# Swapping residues in an antibody Fv against kynurenine formamidase

The target was kynurenine formamidase from Methanoplanus: MAVYDVTRKVCDRLMAYPGDPAAEIYSQTTDHCMVSEISMCSHSGTHIDAPRHYLPKGCSVDMIDPFRLIGPVVVVDSGVKCGEIAAECFLSELRNENCKRLLIKTGFSYEDKFREDYPYLSEGAARMIADAGLLSFGIDTPSVDPYGGSGENHRIILSENIPIIELLNLSDVKSGSYFMYALPLRLNGLDGSPARVILTDPEDELL

The starting Fv, with VH and VL each numbered sequentially: VH: DVQLQESGPGLVKPSQSLSLTCTVTGYSITSIHRSNWIRQFPGNKLEWMGYINSDGNTNYNPSLKSRISITRDTSKNQFFLQLNSVTTEDTATYYCAIQIKLYPYWGQGTLVTVSA VL: DIVLTQSPTIMSVSPGEKVTLTCSASSSVDSSQLYWYQQKPGSSPKVWIYSASKRESGVPARFSGSGSGTSYSLTISSMEAEDAASYFCLQSYVFPRTFGGGTKLELK

The two are predicted to dock like this:
């Protein structure tokens, strides 16, 4: 049974979306233990967007049904290195009744620095995701929206109560079916959370 | 297999309300992403009227927004259309349609005539 | 609202002839959200082409769709009697979803 940790490390080299606070870690040692103070954006590293991120009355991250974030998932390698990801890239998966959770791999999985030309969803792709009624959607880029855009793809997807997972590291993952655990912190009332995301082999029996 | 059946009065008087039921068999409506009403006028023009989604939230055609209500009863596996203050221009064949993923399934349609 | 204009409204075609139906949008539609429906008398509409160019299951290979932006077409390479029907385009790009006015295709 293979286990893929598709979570970016939180450290001083963690990329930050321009304008967001950087992660800061202060460690101290006392007589008996080590304790660290962590300061980071709710959307730092691999993280989950709740509807509240773009919708003032939307569901907060602590209220997302865990069923949306735990279960069978399909990974599609788009092969896109920059620019728009068109709906055609994963249309067959969106039409497949058994594909309820979808992750998109791009060339960005191999990158550890922010760049403005990261791959992003076309508006048509975002609408197709919303139209398919996925339980959750994820991508390895900083955002589903183009850099400098108005956030329309977030609003389209989040308006259907579909949480968005961003900044995955799918470099070691091939297209196929897996079982996902995408676990946010239970941050009361917030718009998103850093998350640990794990993929395992598909579980198709006795659970 | 999935089947949809529209039911309701075939004749409605002007200024009254049109009420239709869609009964779904072969699939639970709580698992359906969007449950739609579409109508087809004499002359074959089609109009999307609106939907109710799996969360119970609605989205209506702005042309109808003050007159339309779409609801559901999950225990009966049914969803409903109410169109208020009808006129003869609301005479049409009314279809229910459900969307499982991206696949639409349509009912057979029911003609509703609005006349005095 | 995006208005879809279909032409011609009625078309009579001999068996074996090539048929091209058009759908013009009042503003740009992402091709992934453009559909064609077929409707025979007494039946409900059926999805025939999805994502502008992809045939639904069971649709004969003589049907093809093309286009982007504001201009889309449905082509039948060789007309068969069973193809006589009404054809509608639909956009699902923005709400409200809108249909074209339809083209009635008749066998000559």
């Amino acid at each position: 049974m293979a286990v893929y940790d598709v979570t970016r490390k939180v450290c001083d080299r963690l990329m930050a979306y321009p304008g967001d606070p950087a992660a800061e870690i202060y460690s101290q040692t006392t007589d008996h233990c080590m304790v660290s103070e962590i300061s980071m954006c709710s959307h730092s590293g691999t993280h989950i967007d709740a509807p509240r991120h773009y919708l003032p009355k939307g569901c907060s991250v602590d209220m997302i049904d865990p069923f949306r974030l735990i279960g069978p998932v399909v990974v599609v390698d788009s092969g896109v290195k920059c620019g728009e990801i068109a709906a055609e890239c994963f249309l067959s998966e969106l039409r497949n009744e058994n594909c309820k959770r979808l992750l998109i791999k791009t060339g960005f999985s191999y990158e550890d620095k922010f760049r403005e030309d990261y791959p992003y969803l076309s508006e048509g792709a975002a609408r197709m995701i919303a139209d398919a009624g996925l339980l959750s959607f994820g991508i390895d880029t900083p955002s589903v929206d183009p850099y400098g855009g108005s956030g329309e793809n977030h609003r389209i997807i989040l308006s259907e109560n579909i949480p968005i997972i961003e900044l995955l590291n799918l470099s070691d993952v091939k297209s196929g079916s897996y079982f996902m655990y995408a676990l946010p912190l239970r941050l009361n009332g917030l718009d998103g959370s850093p998350a640990r995301v794990i993929l395992t082999d598909p579980e198709d029996e006795l659970l | 297999d999935v089947q949809l059946q529209e039911s309701g009065p075939g004749l409605v008087k002007p200024s009254q309300s049109l009420s239709l039921t869609c009964t779904v068999t072969g699939y639970s409506i709580t698992s359906i992403h969007r449950s739609n009403w579409i109508r087809q006028f004499p002359g074959n023009k089609l109009e999307w009227m609106g939907y109710i989604n799996s969360d119970g939230n609605t989205n209506y055609n702005p042309s109808l927004k003050s007159r339309i209500s779409i609801t559901r009863d999950t225990s009966k596996n049914q969803f409903f259309l109410q169109l208020n203050s009808v006129t003869t221009e609301d005479t049409a064949t009314y279809y229910c349609a459900i969307q499982i993923k991206l696949y639409p399934y349509w009912g057979q349609g029911t003609l509703v005539t609005v006349s005095a | 609202d995006i208005v879809l204009t279909q032409s011609p409204t009625i078309m009579s075609v001999s068996p074996g002839e090539k048929v091209t139906l058009t759908c013009s949008a009042s503003s740009s539609v992402d091709s992934s959200q453009l559909y064609w429906y077929q409707q025979k008398p007494g039946s409900s509409p059926k999805v025939w082409i999805y994502s502008a160019s992809k045939r639904e299951s069971g649709v004969p290979a003589r049907f093809s769709g093309s286009g982007s932006g504001t201009s889309y077409s449905l082509t039948i390479s060789s007309m068969e009697a069973e193809d006589a029907a009404s054809y509608f385009c639909l956009q699902s790009y923005v709400f409200p979803r809108t249909f074209g006015g339809g083209t009635k295709l008749e066998l000559k």

Every structure and binding effect described here was computed, and however believable, none was measured.

1. The first mutant combined VH R34S, VH L102I and VL S32Y. In CDR-H1, Arg34 had formed salt bridges with the target's Asp131 and Glu160. In CDR-H3, Leu102 had nestled among target Leu94, Arg95, Met128, Asp131 and Ala132, while Ser32 in CDR-L1 only grazed the surface. The mutant scored far below the starting design, which remained the incumbent. It could not be placed reliably on the target, so the damage could not be traced to any one swap.

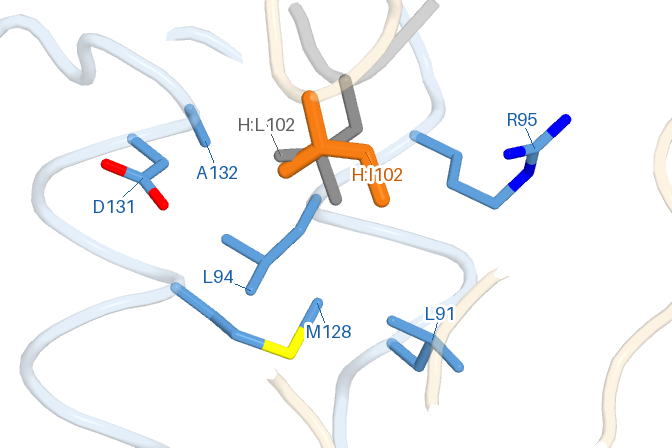
VH L102I near target Leu94, Arg95 and Met128, with the old side chain gray, the new one orange and target residues blue. In every panel, a dashed line is a polar contact in that particular model; some don't hold up in repeat predictions, and the text doesn't count them.

2. VH R34Q, made alone, replaced the arginine that bridged to target Asp131 and Glu160. It was predicted to improve binding and became the incumbent. Gln34 hydrogen-bonded to Asp131, VH Asn53 picked up Glu160, and VH Asp55 gained a salt bridge to target Arg68, although VH His33 let go of Asp131. The smaller, neutral amide may have let neighboring residues settle into better positions, more than repaying the lost charge pairing.

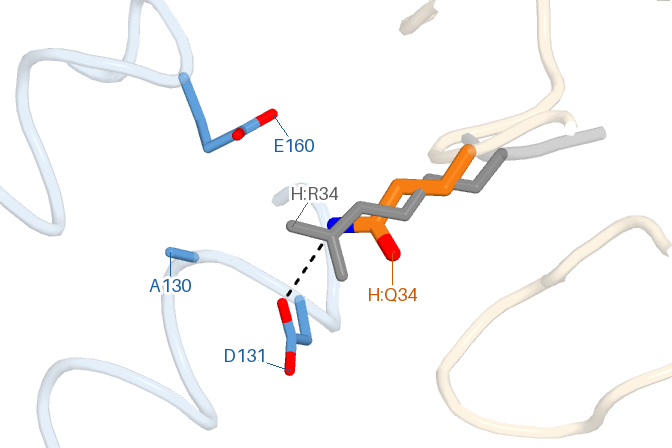
VH R34Q with target Ala130, Asp131 and Glu160.

3. Next came VL D30N, Y50A and Y93W together. Asp30 had rested against target Gly124, framework Tyr50 against Leu91 and Arg95, and Tyr93 of CDR-L3 against Glu123 and Gly124. The predicted effect was strongly negative, and no trustworthy complex emerged. Stripping away the ring at position 50 or crowding position 93 could each have hurt, but neither was tested separately.

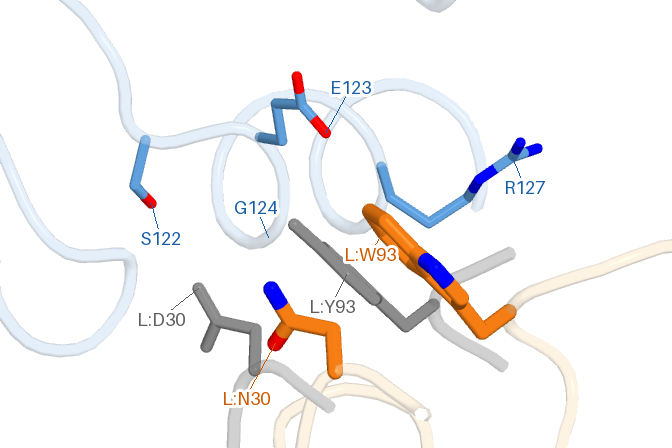
VL Y93W and D30N beside target Ser122, Glu123, Gly124 and Arg127.

4. VL D30G, E56G and S92P were tried as a set. Asp30 had touched target Gly124, Glu56 in CDR-L2 had paired with Arg95, and Ser92 in CDR-L3 had hydrogen-bonded to Asp131. This mutant badly underperformed the incumbent in silico, and its binding mode was uncertain. Glycine loosens a backbone and proline constrains it, so altered loop shapes may have compounded the loss of polar side chains.

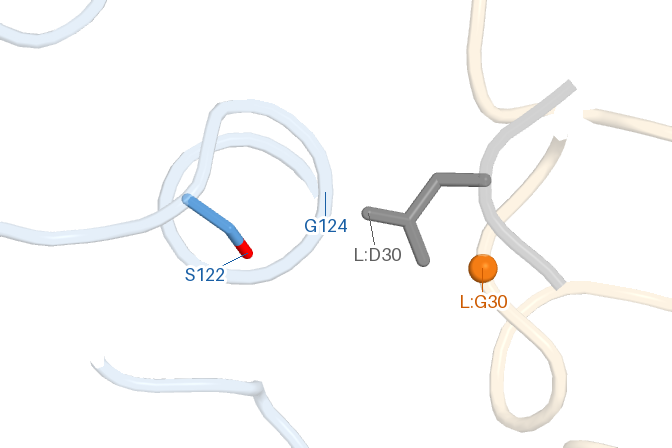
VL D30G next to target Ser122 and Gly124.

5. VH N57I changed a CDR-H2 asparagine that had only brushed target Ser159. The mutant was predicted to bind more tightly and took over as the incumbent. Ile57 lay against target Glu160 and Asn161, with the rest of the interface essentially undisturbed. Even polar residues offer nonpolar carbon surface, and the branched isoleucine probably covered some that asparagine had left unused.

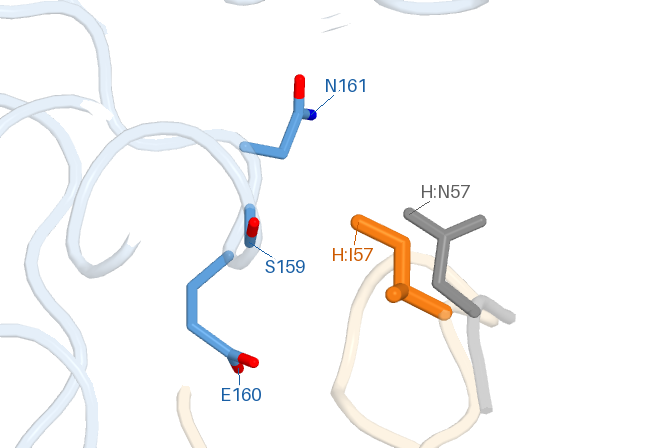
VH N57I with target Ser159, Glu160 and Asn161.

6. VL D30E lengthened the CDR-L1 acid that sat against target Gly124. It scored level with the incumbent and was not kept. Glu30 made hydrogen bonds to target Ser122 and the Gly124 backbone, but also approached the negatively charged Glu84, and VL Gln33 lost touch with target Arg127. The gains and costs plausibly canceled.

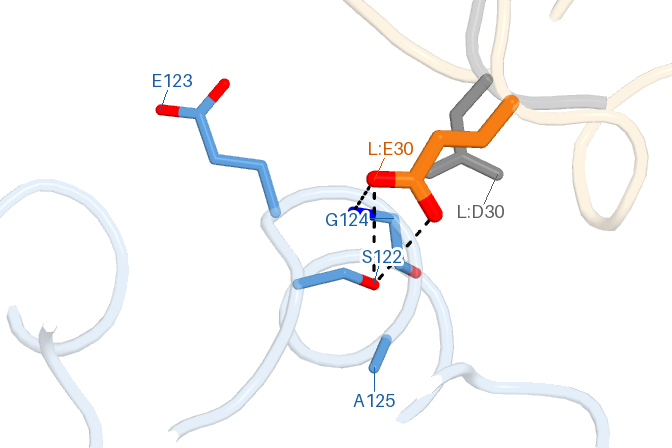
VL D30E alongside target Ser122, Glu123, Gly124 and Ala125.

7. VH Y105R replaced a CDR-H3 tyrosine that had no persistent contact with the target. The swap was predicted to impair binding and was dropped. Arg105 found no lasting partner either, so the contacts did not explain the result. The tyrosine may have helped support the loop from behind.

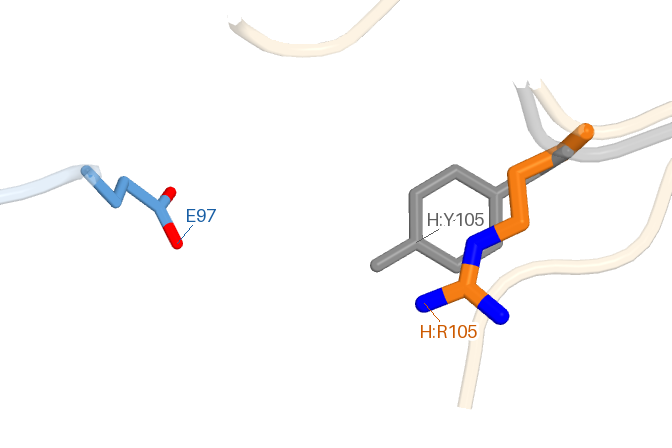
VH Y105R and target Glu97.

8. VL F95L exchanged the CDR-L3 ring that leaned on target Arg127 for an aliphatic side chain. The predicted effect was neutral, leaving the incumbent in place. Leu95 kept that contact, and VH Tyr51 gained a hydrogen bond to Arg127, while a few contacts elsewhere came and went. An aromatic ring was apparently unnecessary for covering this arginine.

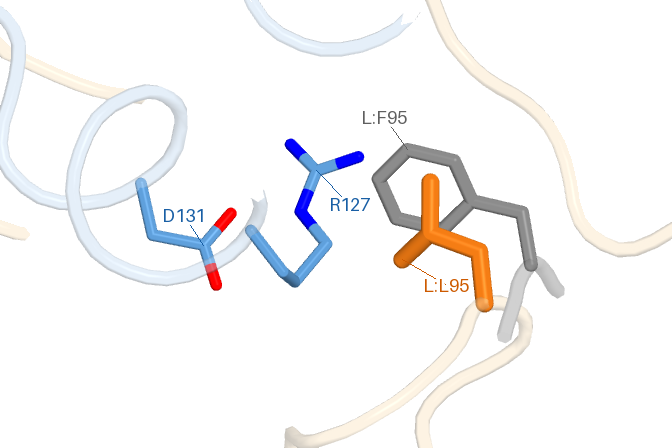
VL F95L with target Arg127 and Asp131.

9. VL Y93I removed a tyrosine that had hydrogen-bonded to target Glu123 and lain against both it and Gly124. The mutant performed much like the incumbent in silico and was set aside. Ile93 still touched Glu123, but without the hydrogen bond, and neighboring VL Ser92 lost its bond to target Asp131. Neither bond seemed to contribute much on balance.

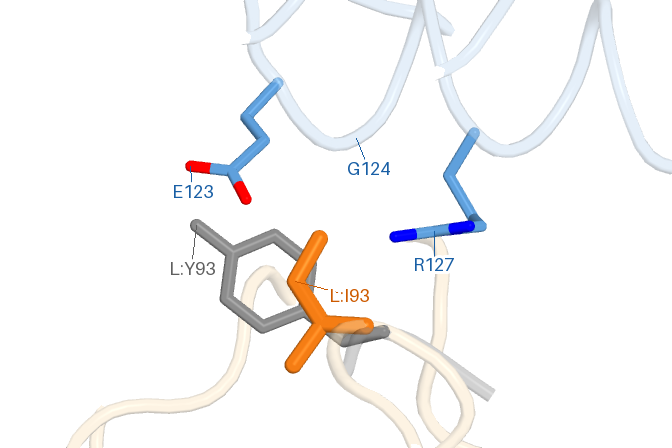
VL Y93I near target Glu123, Gly124 and Arg127.

10. VH I32P put a proline in CDR-H1, where isoleucine had covered target Gly133, Leu134 and Leu135. Predicted binding was essentially unchanged, and the incumbent stayed. Pro32 held on to Gly133 and Leu135, suggesting that a compact nonpolar ring was enough and that the Leu134 contact was dispensable.

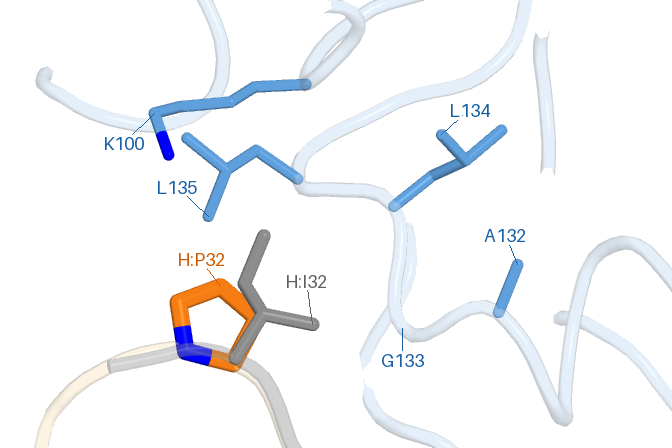
VH I32P beside target Lys100, Gly133, Leu134 and Leu135.

11. VL Y93L revisited the tyrosine lying on target Glu123 and Gly124. It scored about even with the incumbent and was not adopted. Leu93 touched Glu123 and made a backbone hydrogen bond to target Arg127, while VL Ser92 again lost Asp131. Taken with the isoleucine result, this suggested that a medium-sized hydrophobic residue could stand in for the ring.

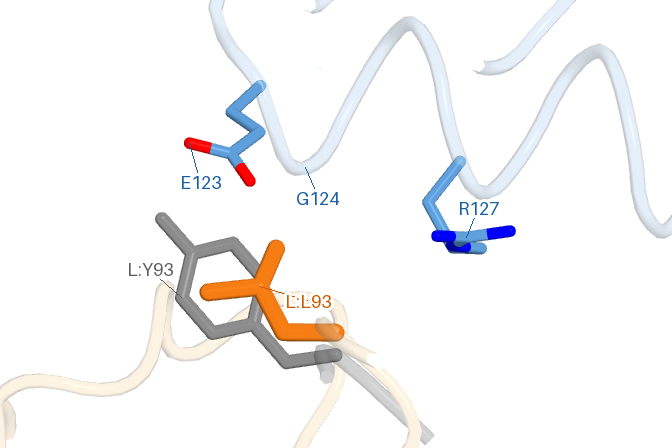
VL Y93L with target Glu123, Gly124 and Arg127.

12. VH I32E introduced a charge where isoleucine had met target Gly133, Leu134 and Leu135. It was predicted to bind about as tightly as the incumbent, which was retained. Glu32 kept the Gly133 and Leu135 contacts and formed a salt bridge with target Lys100. Exposed salt bridges often add little, because both partners must shed water, and this one may only have offset the lost hydrophobic contact.

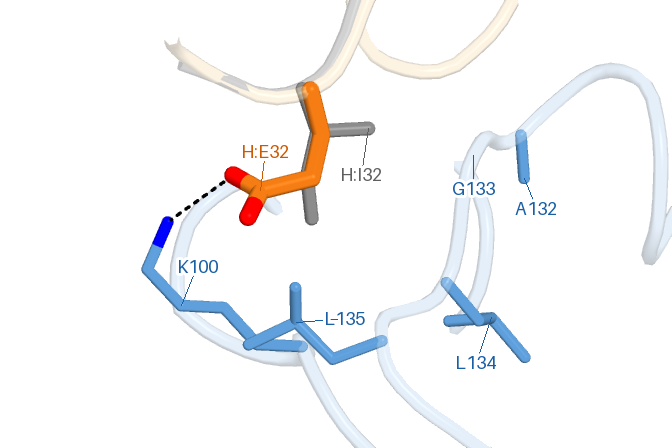
VH I32E near target Lys100, Gly133, Leu134 and Leu135.

13. This mutant carried VH K101Y, VH Y105F and VL S51E. Lys101 in CDR-H3 had hydrogen-bonded to the backbone of target Leu94, Cys99 and Gly133. Tyr105 had no stable partner, and Ser51 in CDR-L2 had skimmed target Leu91 and Met128. The set was predicted to impair binding severely. Tyr101 bonded to the backbone of target Glu97 instead, while Glu51 paired with Arg95 and VL Glu56 lost that salt bridge. A lysine amine can serve several backbone carbonyls at once, making its removal a plausible cause, though the swaps were not separated.

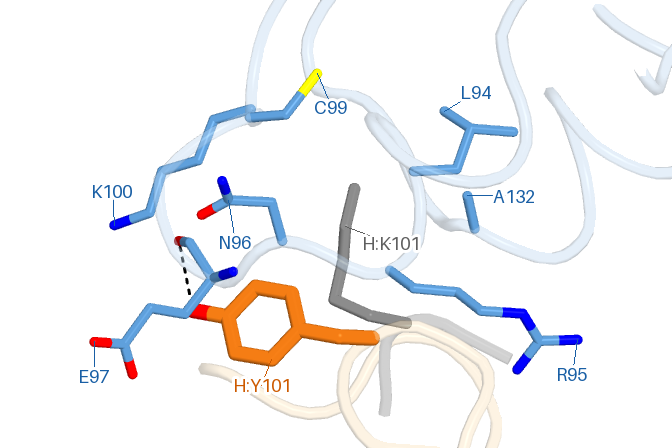
VH K101Y among target Leu94, Arg95, Asn96, Glu97 and Cys99.

14. VL S32F, Q33R and E56Q went in together. Ser32 had lightly touched target Ala87, Gly124 and Met128. Gln33 had bonded to the Gly124 backbone and lain along Arg127 and Met128, and Glu56 had paired with Arg95. The mutant scored far below the incumbent. Phe32 spread over target Ala87, Glu88, Leu91 and Met128, Arg33 reached Asp131, and Gln56 kept a hydrogen bond to Arg95. However, VH Leu102 lost Met128 and VL Ser92 lost Asp131, so the added bulk may have displaced useful contacts.

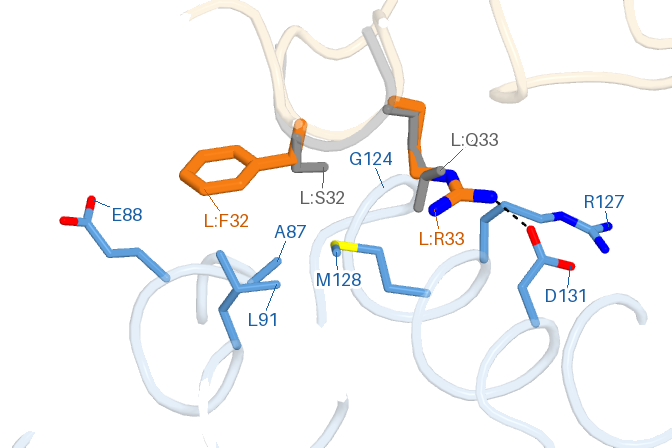
VL Q33R and S32F with target Glu88, Leu91, Arg127, Met128 and Asp131.

15. Another trio was VL D30E, Q33M and F95L. Asp30 had touched target Gly124, Gln33 had bonded to that residue's backbone and contacted Arg127 and Met128, and Phe95 had leaned on Arg127. This mutant outperformed the incumbent in silico and replaced it. Glu30 bonded to target Ser122 and the Gly124 backbone, Met33 lay along Arg127 and Met128, Leu95 stayed on Arg127, and VH Tyr51 gained a hydrogen bond to it. Methionine may have suited the greasy surface while glutamate took over the backbone bond. D30E and F95L had each been neutral alone, but Q33M was never isolated, so the credit belonged to the combination.

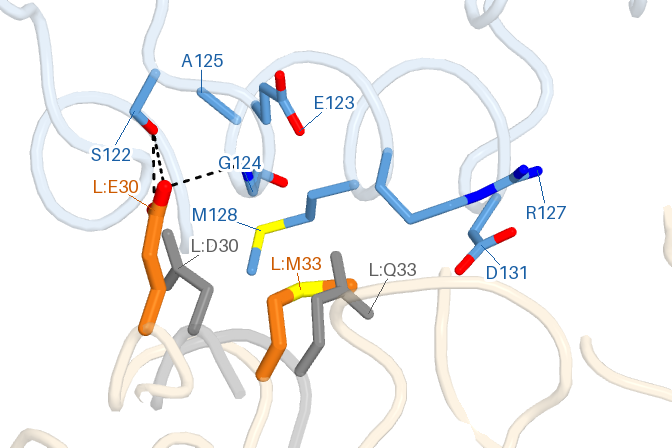
VL Q33M and D30E near target Ser122, Gly124, Arg127 and Met128.

16. VL S32H enlarged the serine that made only glancing contact with target Ala87, Glu88 and Met128. The mutant was predicted to bind much more weakly. His32 hydrogen-bonded to Glu88, but VL Tyr50 lost target Leu91, and VH Ile32 lost Gly133 and Leu135. The ring probably nudged the whole Fv out of position. Tyrosine and phenylalanine here had also appeared in poorly scoring combinations, consistent with a shortage of room.

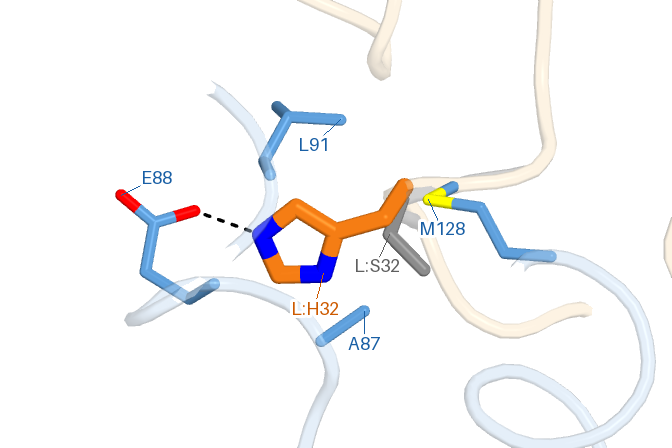
VL S32H with target Ala87, Glu88, Leu91 and Met128.

17. VH Y51F was joined by VL Y50R and E56K. Tyr51 in CDR-H2 had hydrogen-bonded to target Arg127 and Glu160, Tyr50 had covered Leu91 and Arg95, and Glu56 had paired with Arg95. The predicted effect was sharply negative. Phe51 still touched Glu160 but could form neither hydrogen bond, Arg50 sat next to the positively charged Arg95, and Lys56 had no steady partner. Charge repulsion and the missing hydroxyl could both have contributed.

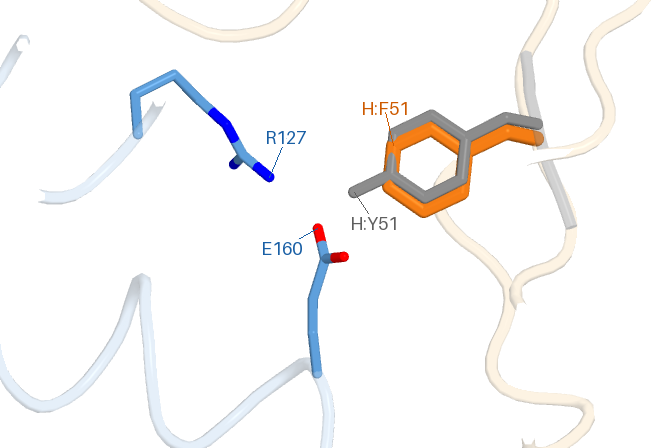
VH Y51F with target Arg127 and Glu160.

The best design overall was mutant 15, which scored far above the starting Fv and had a confidently predicted interface. It carried VH R34Q and N57I, plus VL D30E, Q33M and F95L: VH: DVQLQESGPGLVKPSQSLSLTCTVTGYSITSIHQSNWIRQFPGNKLEWMGYINSDGITNYNPSLKSRISITRDTSKNQFFLQLNSVTTEDTATYYCAIQIKLYPYWGQGTLVTVSA VL: DIVLTQSPTIMSVSPGEKVTLTCSASSSVESSMLYWYQQKPGSSPKVWIYSASKRESGVPARFSGSGSGTSYSLTISSMEAEDAASYFCLQSYVLPRTFGGGTKLELK

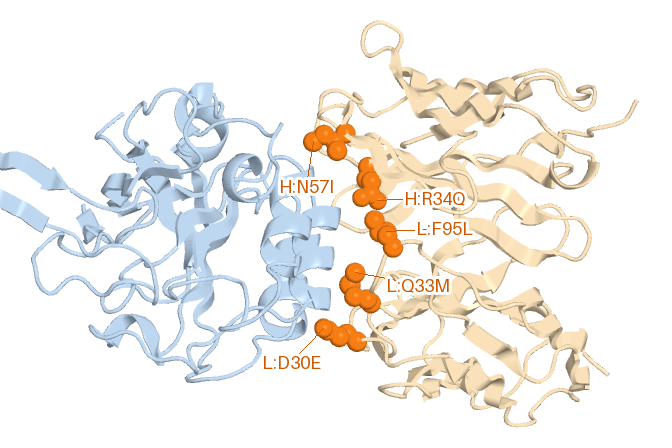
The final complex, with the target pale blue, the binder pale orange and side chains that differ from the start as orange spheres.

For this target, the predictions favored a binder spanning the helices around Leu91 to Arg95 and Arg127 to Asp131, and reaching over to Glu160 and Asn161. At the center, VH Leu102 covered a largely hydrophobic patch and VH Lys101 bonded to exposed backbone. Target Arg95 was met by a ring at VL Tyr50 and an acid at VL Glu56. These four binder positions were changed only in combinations, all of which fared badly, so their individual importance remained an inference.

The clearest predicted gains came from a neutral amide at VH 34, facing target Asp131, and a branched hydrophobic residue at VH 57, against Glu160 and Asn161. Nonpolar side chains at VL 33 and 95 along target Arg127 were favored together with glutamate at VL 30, and the VH Tyr51 hydroxyl linked Arg127 to Glu160. VH 32 and VL 93 tolerated varied side chains.

The predictions argued against bulky rings at VL 32, arginine at VH 105 and, less directly, positive charge facing target Arg95. A new salt bridge or hydrogen bond was no guarantee of better predicted binding, especially when it came at the expense of existing packing.